Researcher: A tryptophan on a strand stands out at this site on our target, a VOC family protein from Actinomycetota.

The target sequence is: MARLKQIVVDCETPSSLARFWAAALDEFEVRPYDDDEIDRLASLGYTPETDPGVILDGPNLEICFQKVELEQRSKTPVHLDIDSTDQHAEVERLVALGATVKERFDSHTWMLDPESNDFCVMNATDR

The starting minibinder, 63 residues long, is: SKKEDIARQTALYLQFVAVLKTDRAEAKRLLEAMYRVYEKSGSRSVEKQFMQAKNLYRHVMSQ

Predicted starting complex, target first:
């Protein structure tokens, strides 16, 4: 059985859109930027304001606002990441429910739901 | 250390982006290497970079 881990929203301006949703949704906040994250972004040429992937943290869910170019937004702009302690068994269960496998990795399986919307089944990582 | 893990992840990410549109097999290999860094690290920055790379791979390969 899988758990919802992350929703990915394709957008043009991640920082602005994430702030809108943080204001709209109780219990969600933009993930704070510590010094390590600021340095990582700077090494890639970004700031927190231009971060191409802004995370909104909730109690049991992350929402990632991911920058894409406008003309590359022809597909469904929302993607689900779910995780399971047994990725292989979960993929088989979802195929029996009508999903299809698009590509397998060790870390995750890229799938399509019965209406061909993308989602990924990930390993639930132990921390 | 977390700084060493972030530096490694950043280097892998830059290599990944450089090949993403021209060498799918190498892009896939690099993405799995980034996962292994995330697996061993307690850094949320390392995790975030892997997740962003995974999402970028999916976005590019869906085109």
């Amino acid at each position: 059985m899988a758990r919802l881990k992350q929703i990915v929203v394709d957008c043009e301006t991640p920082s602005s859109l994430a702030r809108f949703w943080a204001a709209a949704l109780d219990e969600f906040e933009v993930r704070p930027y510590d010094d390590d994250e600021i340095d990582r972004l700077a090494s890639l040429g970004y700031t927190p304001e231009t971060d191409p992937g802004v995370i909104l943290d909730g109690p049991n869910l992350e929402i990632c606002f991911q920058k894409v170019e406008l003309e590359q937004r022809s597909k469904t702009p929302v993607h689900l990441d779910i995780d399971s302690t047994d990725q292989h068994a979960e993929v088989e269960r979802l195929v029996a429910l009508g999903a299809t496998v698009k590509e397998r990795f060790d870390s995750h399986t890229w799938m399509l739901d019965p209406e061909s919307n993308d989602f990924c089944v990930m390993n639930a990582t132990d921390r | 250390s977390k700084k060493e893990d972030i530096a490694r992840q950043t280097a892998l990410y830059l290599q990944f982006v450089a090949v993403l549109k021209t060498d799918r097999a190498e892009a896939k290999r690099l993405l799995e290497a980034m996962y292994r860094v995330y697996e061993k690290s307690g850094s949320r920055s390392v995790e975030k970079q892997f997740m962003q790379a995974k999402n970028l791979y999916r976005h590019v390969m869906s085109q």

How do they meet?

Modeller: The binder's third helix lies across the target's strands and reaches that tryptophan, Trp110. Its second helix meets the target loop around Phe105, and its first rests against the target helix bearing Leu44. These structures and every effect on binding are computed estimates, presumably sensible but not measured. The best design so far is the parent of the next.

Researcher: What do L14T and S45Y do?

Modeller: The design scores level with the parent, so neither edit stays. In the first helix, the smaller Thr14 only grazes target Leu44. In the third, Tyr45 trades serine's hydrogen bond to target Glu37 for one to Asp34, and lies against Asp36 and Glu37.

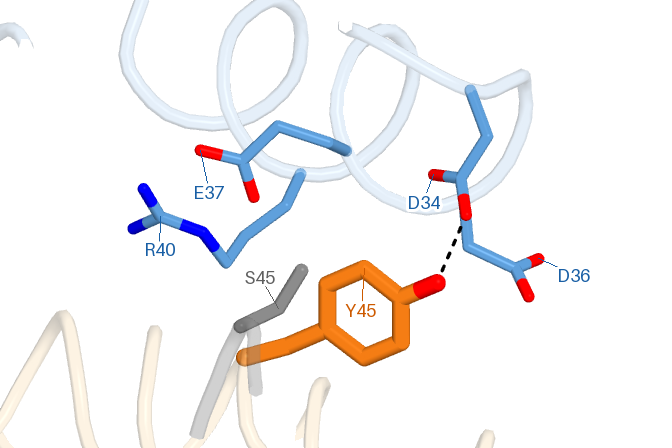
S45Y beside target Asp34, Asp36, Glu37 and Arg40, with the old side chain gray, the new one orange and target residues blue. In every panel, a dashed line is a polar contact in that particular model; the text goes by what most predictions agree on, which may be fewer bonds.

Researcher: And R24K with A25K, in the second helix?

Modeller: They make no real difference, and the parent stands. Lys24 keeps the positive charge and the salt bridge to target Glu103, while position 25 makes no lasting target contact before or after.

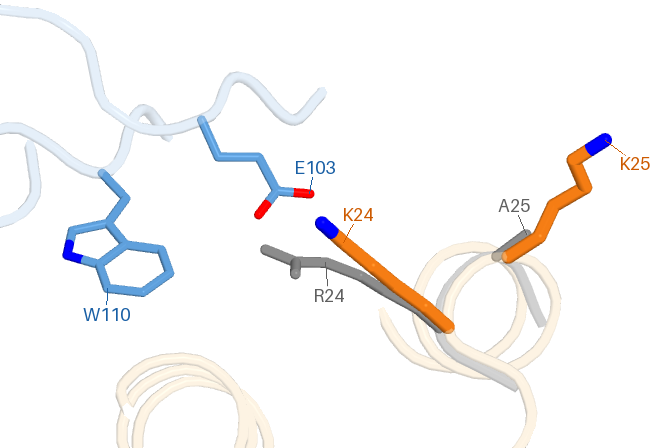
R24K and A25K with target Glu103 and Trp110.

Researcher: How about L14M and R58Y?

Modeller: It is roughly a tie, so both are dropped. Met14 covers target Leu44 as leucine does. Late in the third helix, Tyr58 still meets target His79 and Trp110, but lacks arginine's hydrogen bond to His79 and contact with Asp118.

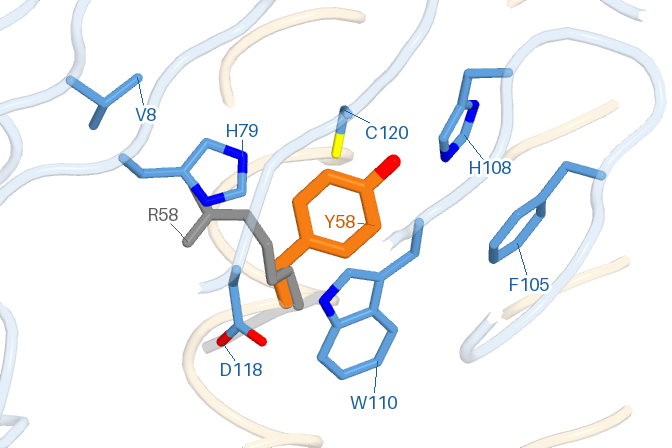
R58Y among target His79, Trp110 and Asp118.

Researcher: What comes of S41A and L56F?

Modeller: The design scores about even and is set aside. In the second helix, Ala41 loses a backbone hydrogen bond to target Arg127. In the third, position 56 only brushes target Gln66, even with a larger side chain.

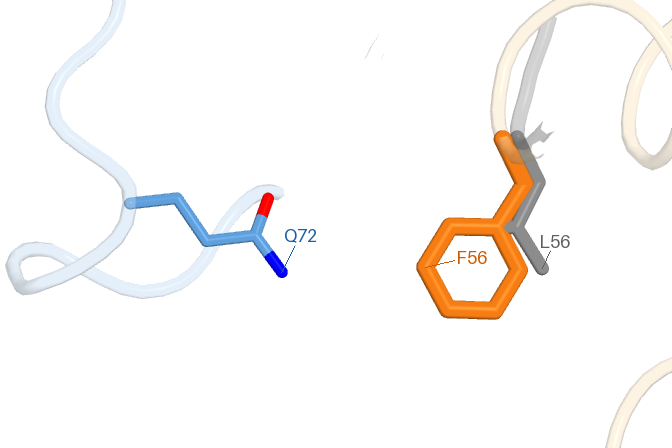
L56F with target Gln72.

Researcher: And K2D with F50Y?

Modeller: The parent is matched and stays. Near the binder's start, Asp2 puts negative charge beside target Asp36. In the third helix, Tyr50 turns phenylalanine's contact with target Ser107 into a hydrogen bond. The effects may cancel, or both may be small.

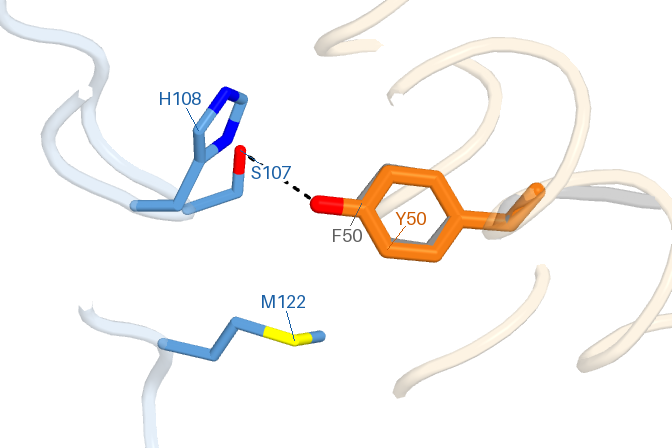
F50Y near target Ser107, His108 and Met122.

Researcher: What about R44W and K54L, in the third helix?

Modeller: Together they score level, and neither is kept. Trp44 removes a positive charge beside target Arg31, gives up a salt bridge to Asp57, and reaches Asp34, Glu37 and Ile55. Leu54 touches target Cys120 but loses lysine's salt bridge to Asp81 and contacts with His108 and Met122.

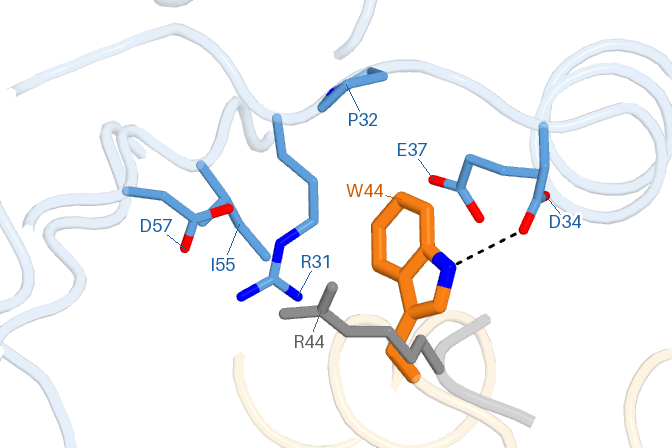
R44W among target Arg31, Asp34, Glu37, Ile55 and Asp57.

Researcher: How do E47R and L56V fare?

Modeller: Much like the parent, which remains. Reversing the charge at binder position 47 removes both a salt bridge to target Lys5 and a likely repulsion from Glu62, perhaps an even trade. Val56 still hardly reaches target Gln66.

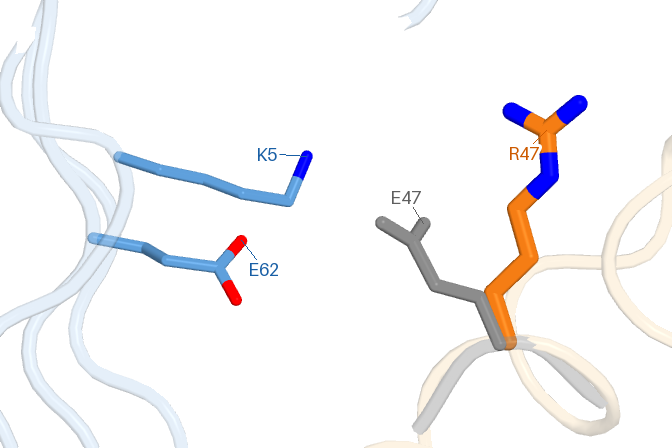
E47R with target Lys5 and Glu62.

Researcher: And K28R with Y35Q, in the second helix?

Modeller: This is another tie, with nothing carried forward. Arg28 preserves lysine's salt bridge to target Glu103, hydrogen bond to the Arg104 backbone and contact with Phe105. Gln35 stays against target Ser107 but loses the hydrogen bond to Asn123.

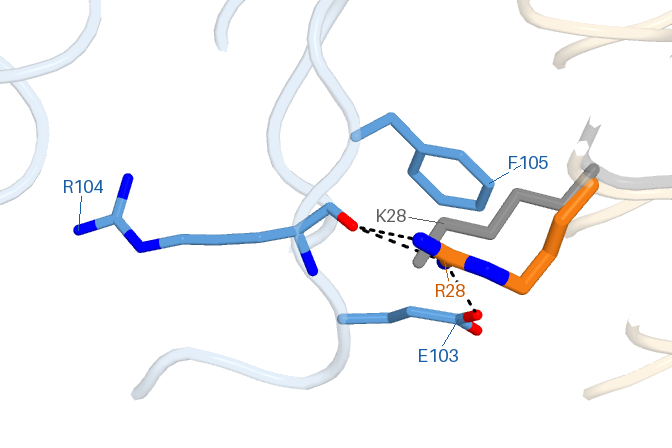
K28R beside target Glu103, Arg104 and Phe105.

Researcher: What happens with K2R and R24E?

Modeller: The design scores alongside the parent without replacing it. Arg2 gains a salt bridge to target Asp36, whereas Glu24 turns the bridge with target Glu103 into a meeting of like charges. One may offset the other.

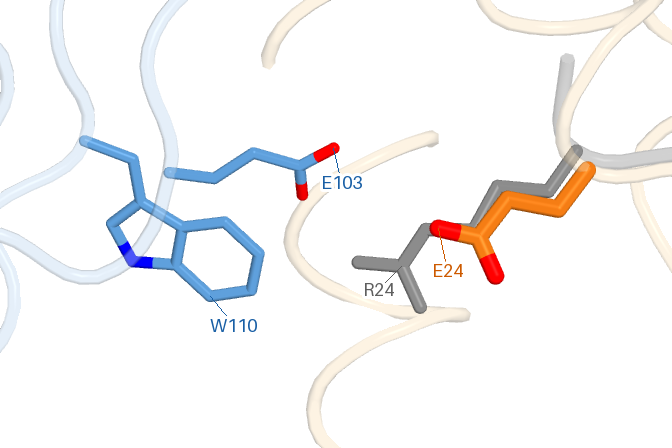
R24E with target Glu103 and Trp110.

Researcher: And E39I with R58W?

Modeller: There is no clear change, so the parent holds. In the second helix, Ile39 loses only a faint contact with target Arg127. Trp58 reproduces arginine's contacts with target His79, Trp110 and Asp118, hydrogen bond included, suggesting that positive charge is dispensable here.

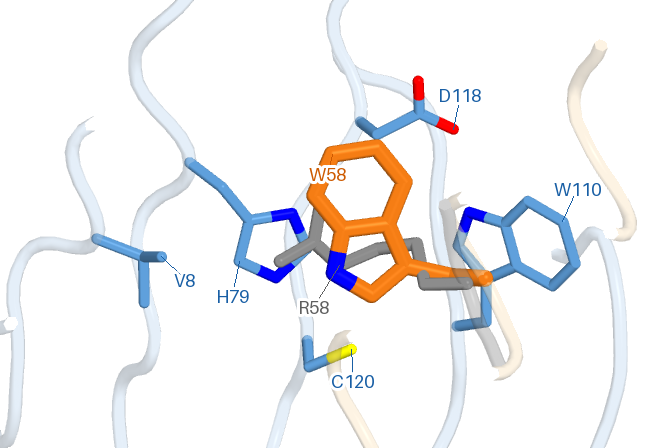
R58W among target His79, Trp110 and Asp118.

Researcher: What do K28H and R58M give?

Modeller: This design scores above the parent and takes its place. His28 hydrogen bonds to target Glu103 instead of forming a salt bridge, and stays against Phe105. Met58 loses the hydrogen bond to target His79 but nestles among His79, Trp110 and now Cys120. A flexible, nonpolar chain may fit there better than arginine or a ring, though neither edit can be credited alone.

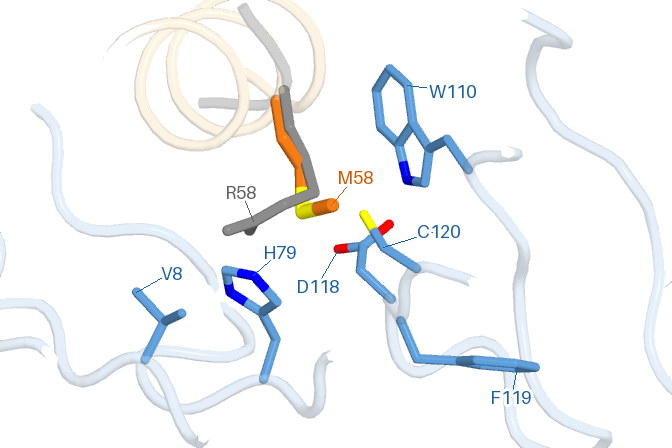
R58M among target His79, Trp110 and Cys120.

Researcher: How about H28Q and L31H?

Modeller: The pair scores below the parent and is discarded. Gln28 keeps the hydrogen bond to target Glu103, but His31 leaves target Phe105 for His108. Losing leucine's nonpolar contact with that phenyl ring is a plausible cause, although binder Ser62 also loses touch with target Trp110.

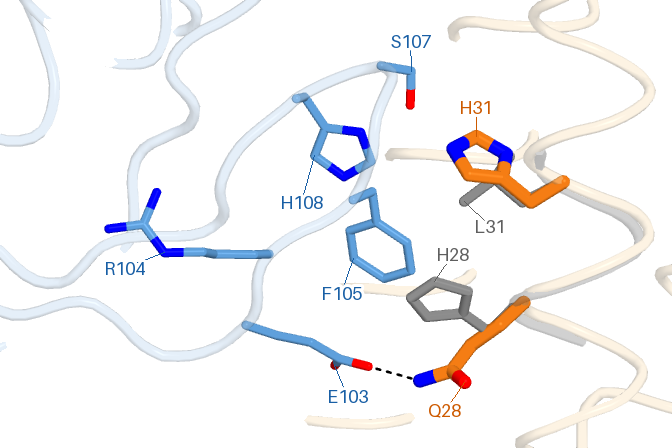
H28Q and L31H with target Glu103, Phe105 and His108.

Researcher: And E32D with S62D?

Modeller: They score above the parent, and both carry forward. The shorter Asp32 keeps a hydrogen bond to the backbone of target Asp106 but lets go of Phe105 and Ser107. In the binder's tail, Asp62 stays against target Trp110 and adds salt bridges to Lys75 and Lys102, despite nearby Asp118. Those bridges may explain the gain, but the edits are not separated.

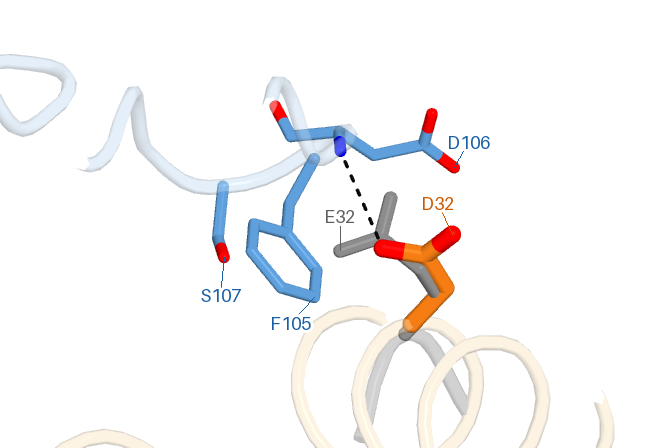
E32D beside target Phe105, Asp106 and Ser107.

Researcher: What about K2R and M61Y?

Modeller: The result is level, leaving the parent in place. Arg2 again forms a salt bridge with target Asp36. At the third helix's end, Tyr61 leans on target Trp110 as methionine does, with no new partner.

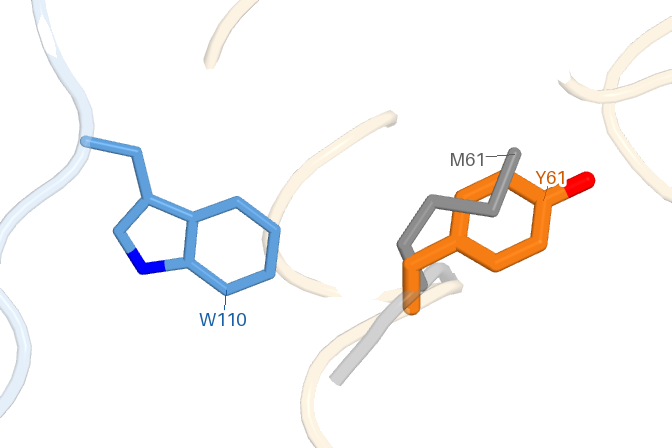
M61Y with target Trp110.

Researcher: How do N55E and H59Q fare?

Modeller: Far below the parent, so neither third-helix edit survives. Glu55 keeps a hydrogen bond to target His79, loses one to Gln66 and brings negative charge near Asp81. Gln59 still touches target Val68 but loses Gln72 and the hydrogen bond to Ser74. Repulsion, a looser hold on that loop, or both could be responsible.

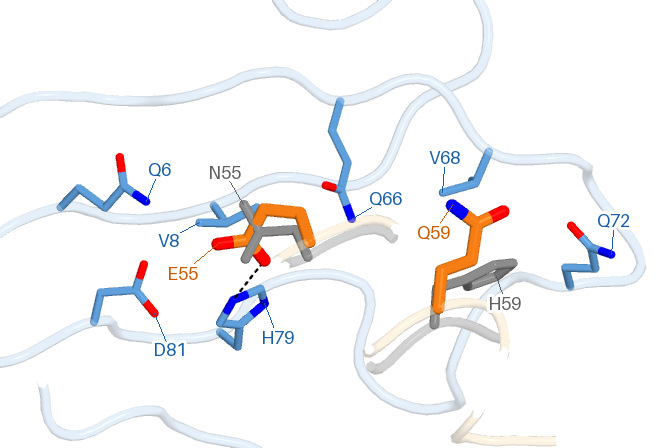
N55E and H59Q with target Gln66, Val68, Gln72, His79 and Asp81.

Researcher: And H28K with L31V?

Modeller: The design scores above the parent, and both edits are kept. Lys28 restores the salt bridge to target Glu103, while Val31 maintains nonpolar contact with target Phe105. Binder Asp32 now reaches target Phe105 and hydrogen bonds to Ser107, although binder Asp62 loses its bridge to target Lys102. The smaller valine may let the helix settle against the loop, but lysine could equally contribute.

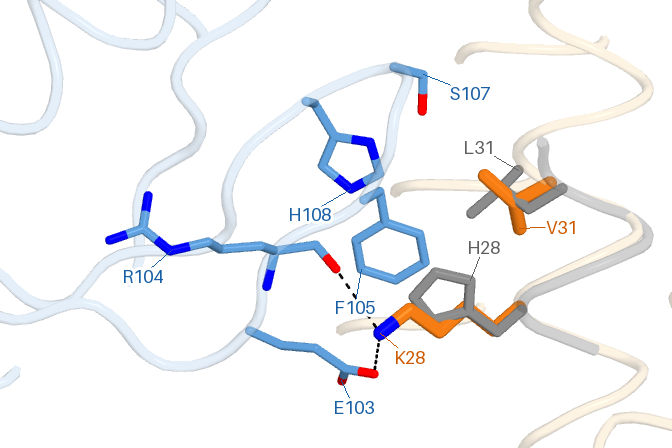
H28K and L31V with target Glu103, Phe105 and Ser107.

Researcher: Which design is best overall?

Modeller: That one, which scores far above the start and has a confidently predicted interface. It carries L31V, E32D, R58M and S62D, with position 28 back to lysine.

Its sequence is: SKKEDIARQTALYLQFVAVLKTDRAEAKRLVDAMYRVYEKSGSRSVEKQFMQAKNLYMHVMDQ

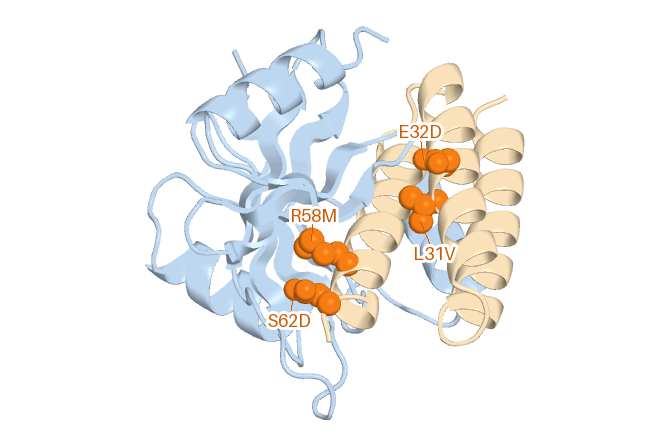
The final complex, with the target pale blue, the binder pale orange and side chains that differ from the start as orange spheres.

Researcher: What does this target want from a binder?

Modeller: The predictions favor nonpolar contact with its aromatic residues, bordered by complementary charges, though paired edits make each preference an inference. Around target Trp110, that means binder Tyr57, a flexible Met58, methionine or tyrosine at 61, and an acidic residue at 62 facing target Lys75. At target Phe105, it means an aliphatic side chain at binder position 31, with Lys28 pairing with target Glu103 and Asp32 hydrogen bonding to the loop.

Along the third helix, binder Lys48 and Lys54 meet target acids, Met51 rests on target Met122, and Asn55 and His59 supply hydrogen bonds. The predictions argue against combining an acid at binder position 55 with loss of His59, or a polar residue at 31 with Gln28. Extra bulk or salt bridges at the edges, as at binder positions 2, 45 and 56, bring no evident gain in predicted binding.